Walking a minibinder across a YgiT-type zinc finger protein

The target is a YgiT-type zinc finger protein from Archaea, and the sequence shown may be only one domain of it.

Target sequence: MAMPILPSIGIETLKKGETEITFTVLHCAACAEETTREYKEGDIVFMVVDETCKKCGKALVVKQIYVDIIKKEKSKPSKEKKAKK

Starting minibinder, 93 residues: SMLLDILKVLDENIYLADKVLKKSPDGNNVDELIRLIEERAKESPVKRRIYETYRNSVIRSKEKGASARSARRLFRMQRRPVVRRIRRLEAAN

This is the structural model for those sequences.
């Protein structure tokens, strides 16, 4: 990639050390519990997933999918520490 | 049935979003998409629920600092799985 802008130009103001991660919010209709995990290909809002509620064992449903901007300082060789002082 | 109906409404909204966002790169496309979805949400309770979910997902993504284009990708990421599921359900019936 010798371009000044990466092919992912839909991420306009991403700063160095930040990454865009998509999350899936899972919901248990019986317990009203929510759990959030990283998006997995095939997740569709309103659809049941193979995962189950840890509290009651019922199947979880996708409630929401959203994007977050996360600092990835831990994902590099764990030596990225310029800003942590 | 109800699953297939929900999937078809999802596909329609994804298709609509793609059409709207391709025409105008200037950043108000997400707001225009929301307005169009709100109009269609008045057509049925099922569409309203789907609209509210997508609108809330876009809002949450923008609150987290995602660009309008990144929020748009949420719809496109679901398109292929939705279409595949529709085709599988139709073939099973």
């Amino acid at each position: 990639m010798a371009m000044p802008i990466l092919p992912s130009i839909g991420i306009e103001t991403l700063k160095k050390g930040e990454t865009e991660i998509t999350f899936t919010v899972l919901h248990c209709a019986a317990c009203a519990e929510e759990t959030t995990r990283e998006y997995k290909e095939g997740d569709i809002v309103f659809m049941v997933v193979d995962e189950t509620c840890k509290k009651c064992g019922k199947a979880l449903v996708v409630k929401q999918i959203y994007v977050d901007i996360i600092k990835k300082e831990k994902s590099k060789p764990s030596k990225e520490k310029k800003a942590k002082k | 049935s109800m699953l297939l109906d929900i999937l078809k409404v999802l596909d329609e909204n994804i298709y609509l979003a793609d059409k709207v966002l391709k025409k105008s790169p200037d950043g108000n496309n997400v707001d225009e998409l929301i307005r169009l979805i709100e109009e269609r949400a008045k057509e049925s309770p099922v569409k309203r629920r789907i609209y509210e979910t997508y609108r809330n997902s876009v809002i949450r993504s923008k609150e987290k600092g995602a660009s309008a284009r990144s929020a748009r990708r949420l719809f496109r990421m679901q398109r292929r799985p939705v279409v595949r599921r529709i085709r599988r359900l139709e073939a099973a019936n």

The structures and binding effects described here are plausible, but all of them are computed and none has been measured.

The first variant carries L74K, and it ranks far worse than the starting design, which is the first reference. L74 sits in helix 4 of the binder, where its side chain packs against the target's I65, Y66 and V67, three neighbours on one strand. With lysine there, the model no longer places the binder with any confidence, so there are no new contacts to read. A likely reason is polarity: leucine is greasy and suits a nonpolar patch, while lysine brings a charge into it. The reference stays as it was.

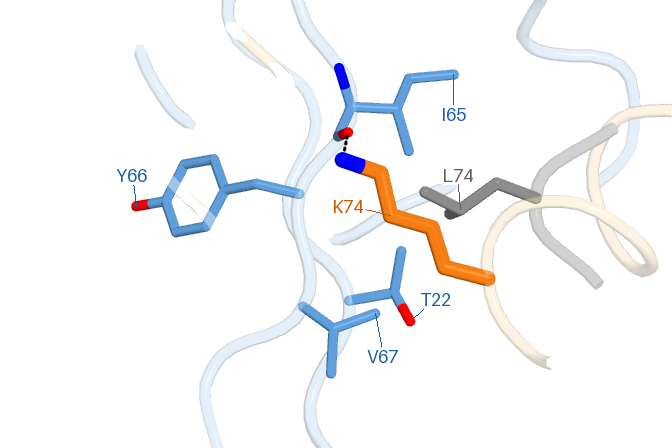
Close-up of L74K, with the old side chain in gray, the new one in orange and the target's T22, I65, Y66 and V67 in blue. Each close-up shows one of several predicted models, with close polar atoms joined by dashes; some don't hold up in repeat predictions, and the text doesn't count them.

The next variant has K64F, and it ranks worse than the reference. K64 is in helix 3 and lies against the target's Y66 and D68. Phenylalanine keeps contact with both residues, so the list of contacts alone does not account for the drop. What changes is the character of the side chain. Lysine's positive charge suits the negative D68, and an uncharged aromatic ring cannot replace that, which probably explains at least part of the loss. K64 is kept.

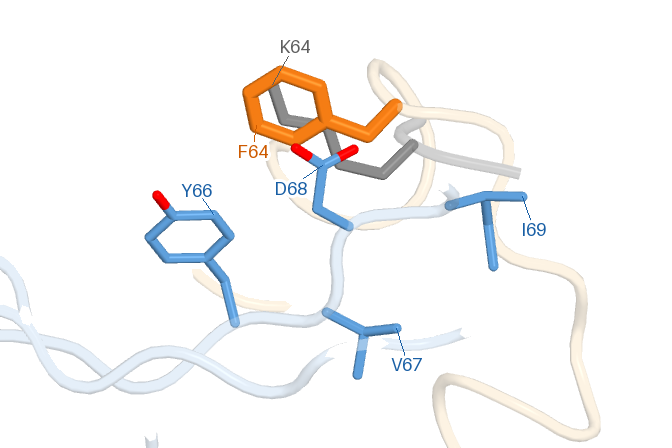
Close-up of K64F beside the target's Y66, V67, D68 and I69.

S57G comes next, and predicted binding is reduced. S57, also in helix 3, uses its side chain to hydrogen-bond to the backbone of the target's I65. Glycine has no side chain to do this, and the position is left grazing Q64, I65 and Y66. Elsewhere, the binder's R85 now packs on the target's I44, but this gain does not rescue the variant. The missing hydrogen bond is the simplest explanation for the lower rank. The reference does not change.

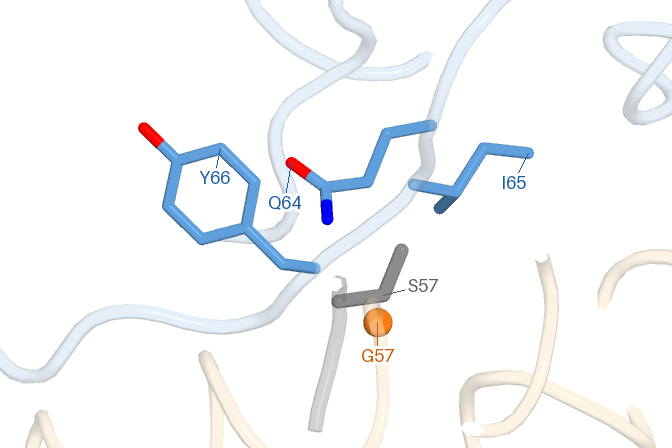
Close-up of S57G beside the target's Q64, I65 and Y66.

Position 64 is tried again with K64R, and this time predicted binding is essentially unchanged. Arginine gives up the packing on the target's Y66 but stays against D68 and forms a salt bridge with it. The positive charge is kept, which may be why this swap costs nothing where phenylalanine did. A level result does not displace the reference, so K64 remains.

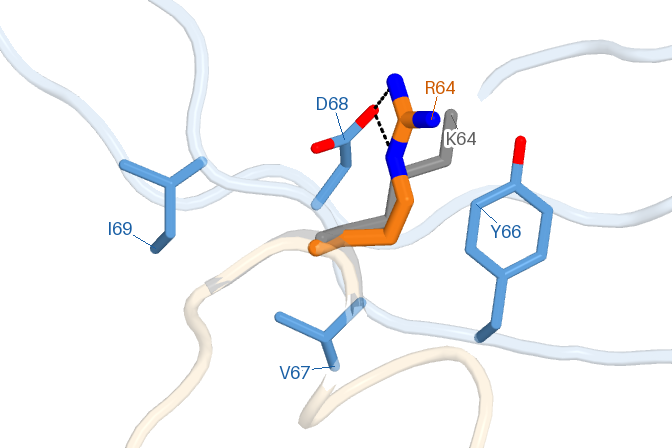
Close-up of K64R beside the target's Y66, V67, D68 and I69.

The variant with R85P scores far below the reference. R85 lies in helix 4, toward the end of the chain, and in the reference it makes only slight contact with the target's I44 and M47. Losing so little contact would hardly explain so large a fall, and the model offers no trustworthy placement for the variant. The more likely cause is the proline itself, which fits poorly within a helix and may disturb the segment that carries many of the binder's other contacts. R85 stays.

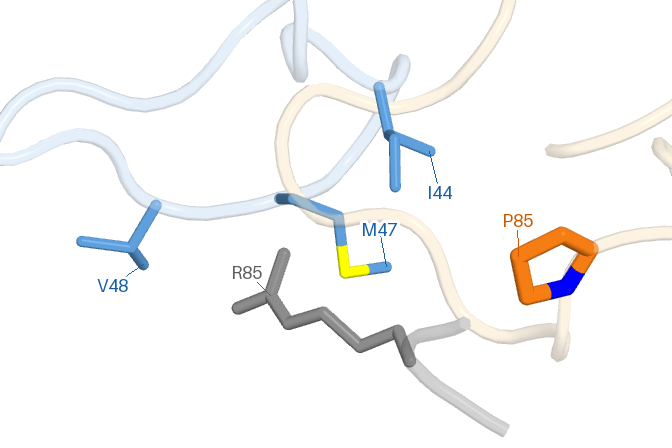
Close-up of R85P, with the variant laid onto the earlier design's pose, near the target's I44, M47 and V48.

With S61N, the variant again ranks far worse. S61 is in helix 3, one turn along from S57. Its side chain hydrogen-bonds to the backbone of the target's V67, and it also packs against that residue. Asparagine is polar too and could in principle form hydrogen bonds, yet the predicted complex loses its confident placement. Since polarity is kept, size is the likelier problem: asparagine is bulkier than serine, and there may be little room for it. The reference is retained.

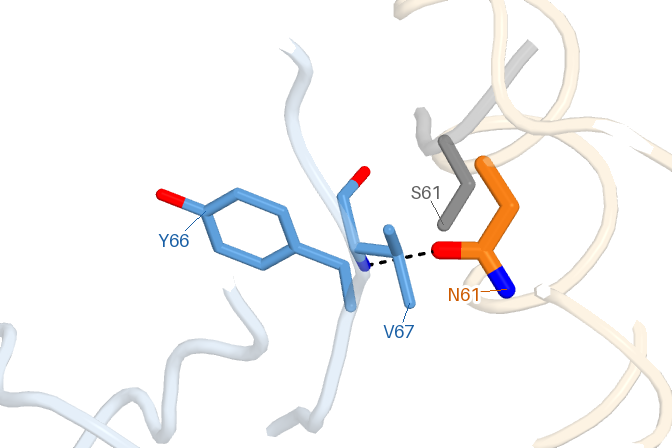
Close-up of S61N beside the target's Y66 and V67.

R60Q follows, and this variant ranks worse than the reference. R60, in helix 3, hydrogen-bonds to the target's Q64 and packs on Y66. Glutamine is shorter and carries no charge, and either difference could matter. The model does not settle on a reliable position for the variant, so its contacts cannot say which. R60 remains in the reference.

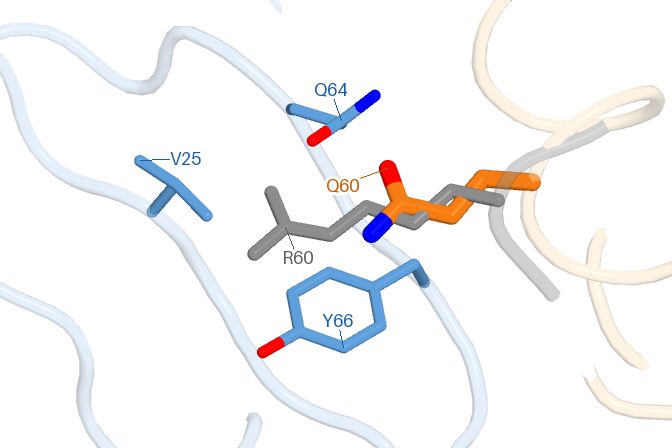
Close-up of R60Q, with the variant laid onto the earlier design's pose, near the target's V25, Q64 and Y66.

M77Q also lowers the predicted binding. M77 is in helix 4, packed on the target's T22 and Y39, and its backbone hydrogen-bonds to Y39. Glutamine keeps that backbone bond and the packing on Y39, and it exchanges the packing on T22 for a hydrogen bond to the same residue. On paper this looks like a fair trade, but the variant still loses. One reading is that a nonpolar side chain suits this spot better than a polar one of similar length. The methionine is kept.

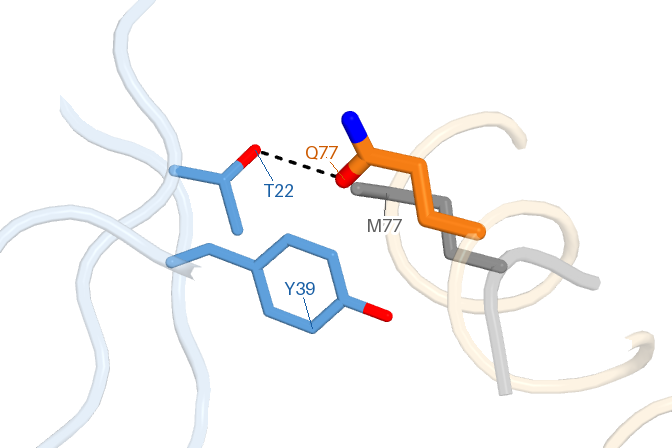
Close-up of M77Q beside the target's T22 and Y39.

Back at position 60, the variant with R60S ranks worse than the reference. Serine is much smaller than arginine, yet it is still modelled with a hydrogen bond to the target's Q64 and packing on Y66, and R85 gains packing on I44. The contacts therefore do not explain the loss. Serine lacks both the length and the positive charge of arginine, and that may be what counts. The lesson is useful in itself: keeping a hydrogen bond on the list does not guarantee keeping the predicted affinity. R60 stays.

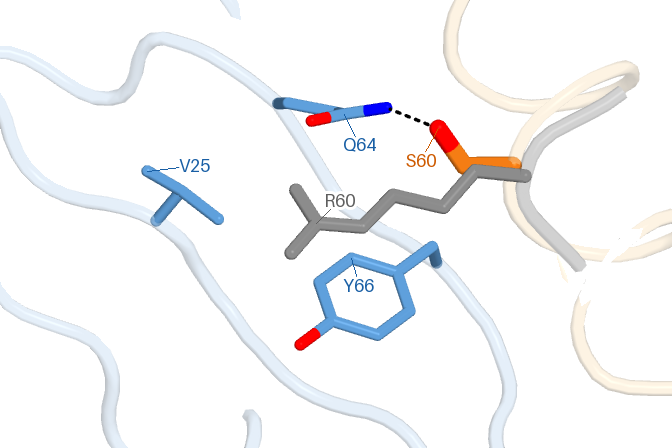
Close-up of R60S beside the target's V25, Q64 and Y66.

R60K tests the same position once more, and here predicted binding is improved by a large margin. Lysine loses the hydrogen bond to the target's Q64 but packs on both Q64 and Y66. Other parts of the binder shift as well: M2 now packs on F46, Y54 packs on V45, and the backbone of K64 bonds to the backbone of I69, while L7 no longer packs on M47. Lysine is long and positively charged, unlike glutamine and serine. Arginine shares those traits, however, so they cannot explain why lysine beats it; the gains elsewhere may contribute. This variant becomes the new reference, and K60 is carried forward.

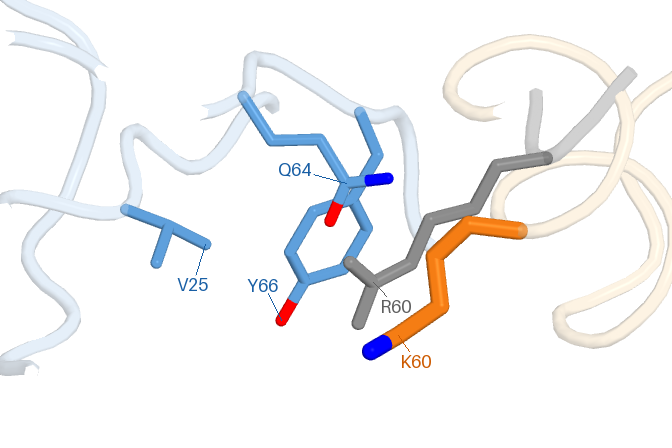
Close-up of R60K beside the target's V25, Q64 and Y66.

Measured against this new reference, the variant with L3V comes out about level. L3 is near the start of helix 1 and packs on the target's M47. Valine is shorter and only grazes that methionine. Several other contacts also drop out: the backbone bond between K64 and the target's I69, the packing of R69 on E12, and the hydrogen bond from the side chain of Q78 to the backbone of V45. That so many losses leave the ranking roughly the same is not explained by the contacts. L3 is kept.

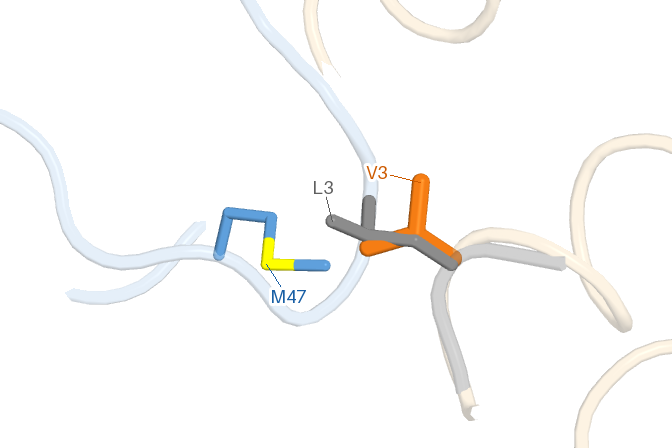
Close-up of L3V beside the target's M47.

K64E gives a far worse variant. In the current reference, K64 packs on the target's Y66 and D68, and its backbone pairs with that of I69. Glutamate reverses the charge of the side chain, placing a negative group where D68 is already negative, and repulsion between the two is a reasonable suspect. The model has no dependable placement for this variant. Set beside the earlier results at this position, the pattern holds together: arginine is level, phenylalanine is worse and glutamate is far worse. K64 remains.

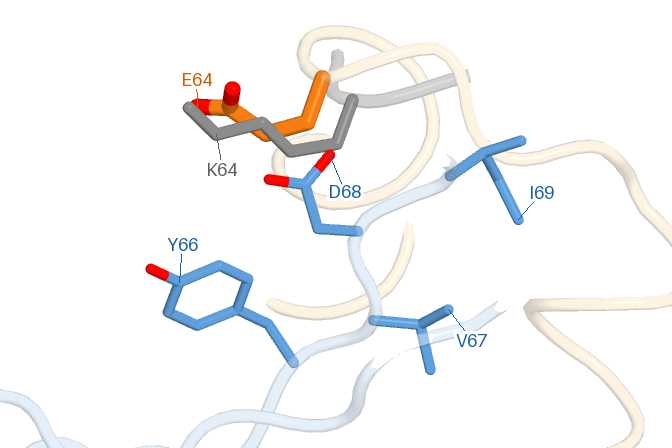
Close-up of K64E, with the variant laid onto the earlier design's pose, near the target's Y66, V67, D68 and I69.

For V82T, the predicted binding is about the same as the reference. V82 is in helix 4 and packs on the target's I44. Threonine is close to valine in size but more polar, and it touches I44 only lightly. The backbone bond between K64 and I69 is also lost. Similar size may be why the swap is tolerated, and in any case the packing here does not seem to be critical. Valine stays in the reference.

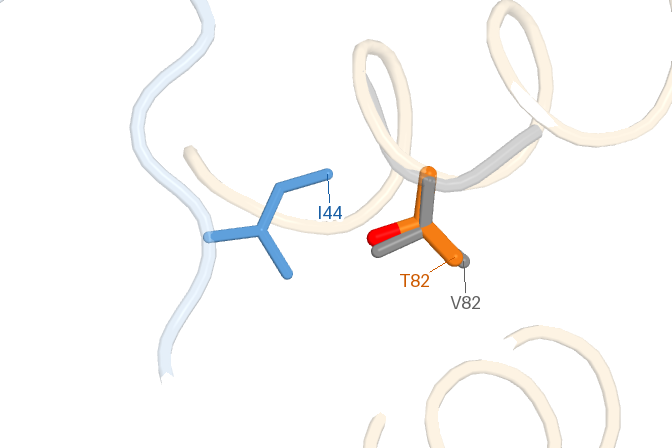
Close-up of V82T beside the target's I44.

The variant with L74G falls far below the reference. L74 is packed, as before, on the target's I65, Y66 and V67. Glycine has no side chain to cover them, and confidence in the predicted complex is lost. Lysine failed here as a long but charged residue, and glycine fails as one that is not charged but has nothing to offer in bulk. Together they suggest that the position needs a side chain both sizeable and nonpolar. L74 is kept.

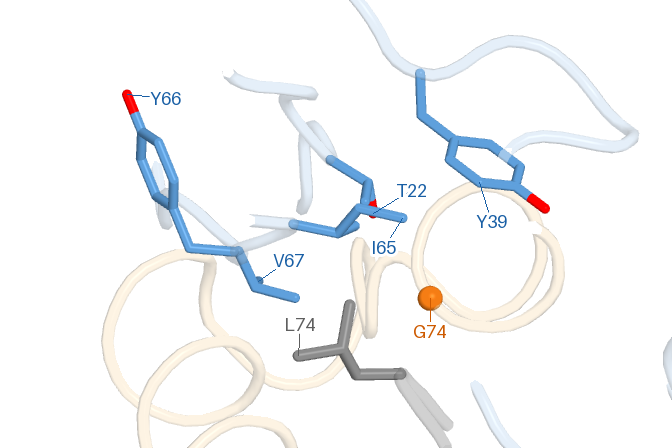
Close-up of L74G, with the variant laid onto the earlier design's pose, near the target's T22, Y39, I65, Y66 and V67.

P81A ranks better than the reference. P81 is in helix 4 and packs on the target's G42 and I44, and the smaller alanine keeps both contacts. Around it, M2 gains packing on M47, T53 gains packing on V45, and the side chain of Q78 hydrogen-bonds to the backbone of D43. Against that, L74 loses its packing on Y66, M77 its backbone bond to Y39, and R85 its packing on M47. The exchange is mixed, so the contacts do not settle the matter. Alanine is much more at home in a helix than proline, and that may be the source of the benefit. The variant becomes the reference, now with both K60 and A81.

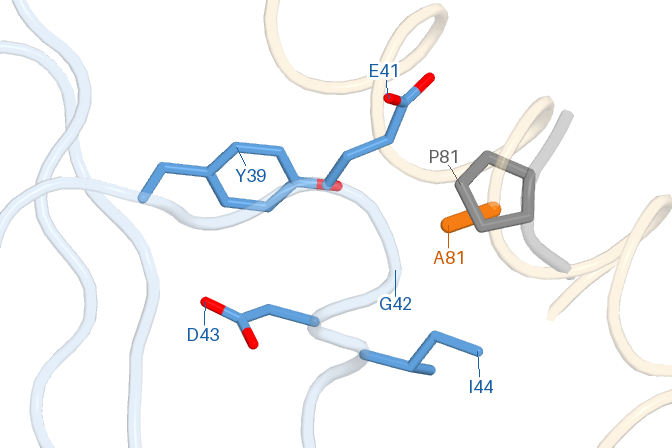
Close-up of P81A beside the target's Y39, E41, G42, D43 and I44.

D26F leaves predicted binding unchanged. D26 is in a loop of the binder and has no steady contact with the target. Phenylalanine only brushes the target's I11. A large aromatic side chain can add binding when it finds a surface to cover, but here it appears to find very little. D26 is retained.

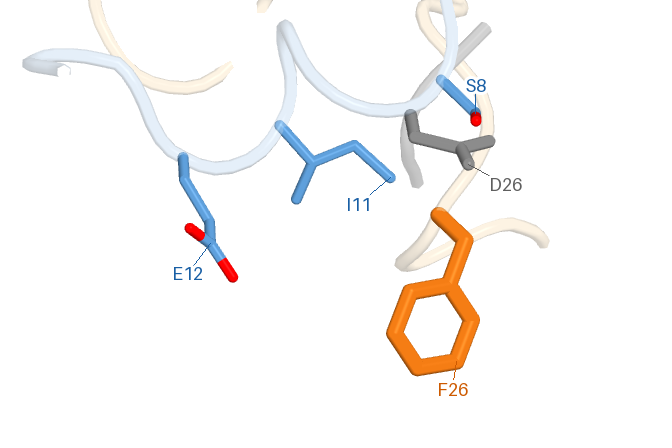
Close-up of D26F beside the target's S8, I11 and E12.

The overall best is therefore the design with R60K/P81A, which ranks far better than the starting design, with a confidently predicted interface.

Best design, 93 residues: SMLLDILKVLDENIYLADKVLKKSPDGNNVDELIRLIEERAKESPVKRRIYETYRNSVIKSKEKGASARSARRLFRMQRRAVVRRIRRLEAAN

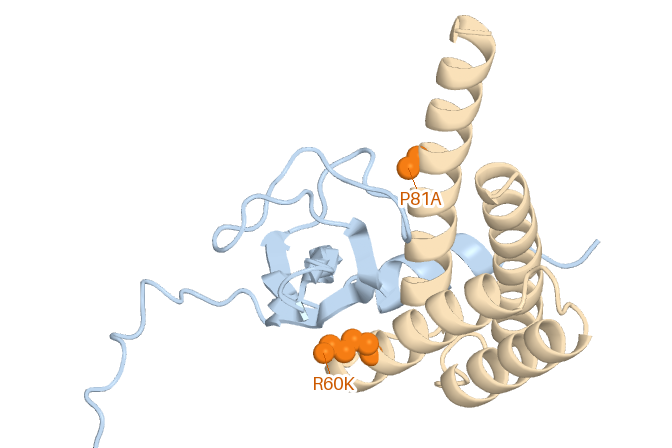
The whole complex of the best design, with the target in pale blue, the binder in pale orange and the side chains that differ from the start, K60 and A81, as orange spheres.

What does this target want from a binder? The predictions favor a helix 3 and a helix 4 that lie along the strand from Q64 to I69 and the loop from Y39 to M47, with helix 1 adding contacts to F46 and M47.

At position 74, they favor a large nonpolar side chain against I65 and V67; both a charged residue and a bare glycine are heavily penalized. Position 77 is better served by methionine than by glutamine, even though glutamine can hydrogen-bond to T22. Positions 57 and 61 call for serine among the residues tried: its small side chain reaches the backbone of I65 and V67, and neither removing it at 57 nor enlarging it at 61 is tolerated.

Position 64 wants a positive charge near D68. Lysine and arginine are about equal there, while a negative charge is the thing to avoid. Position 60 favors lysine over arginine, glutamine and serine. Its hydrogen bond to Q64 is evidently not decisive, since serine keeps that bond and ranks worse, while lysine gives it up and ranks far better. Why lysine also outdoes arginine remains open.

In helix 4, proline is a poor choice at 85, and replacing it with alanine helps at 81. Positions 3 and 82 tolerate small changes, and filling position 26 with an aromatic ring brings no gain. Other contacts in the best design, such as the salt bridges from R73 to the target's E20 and from R80 to its E41, look sensible in charge, but no mutation has tested them.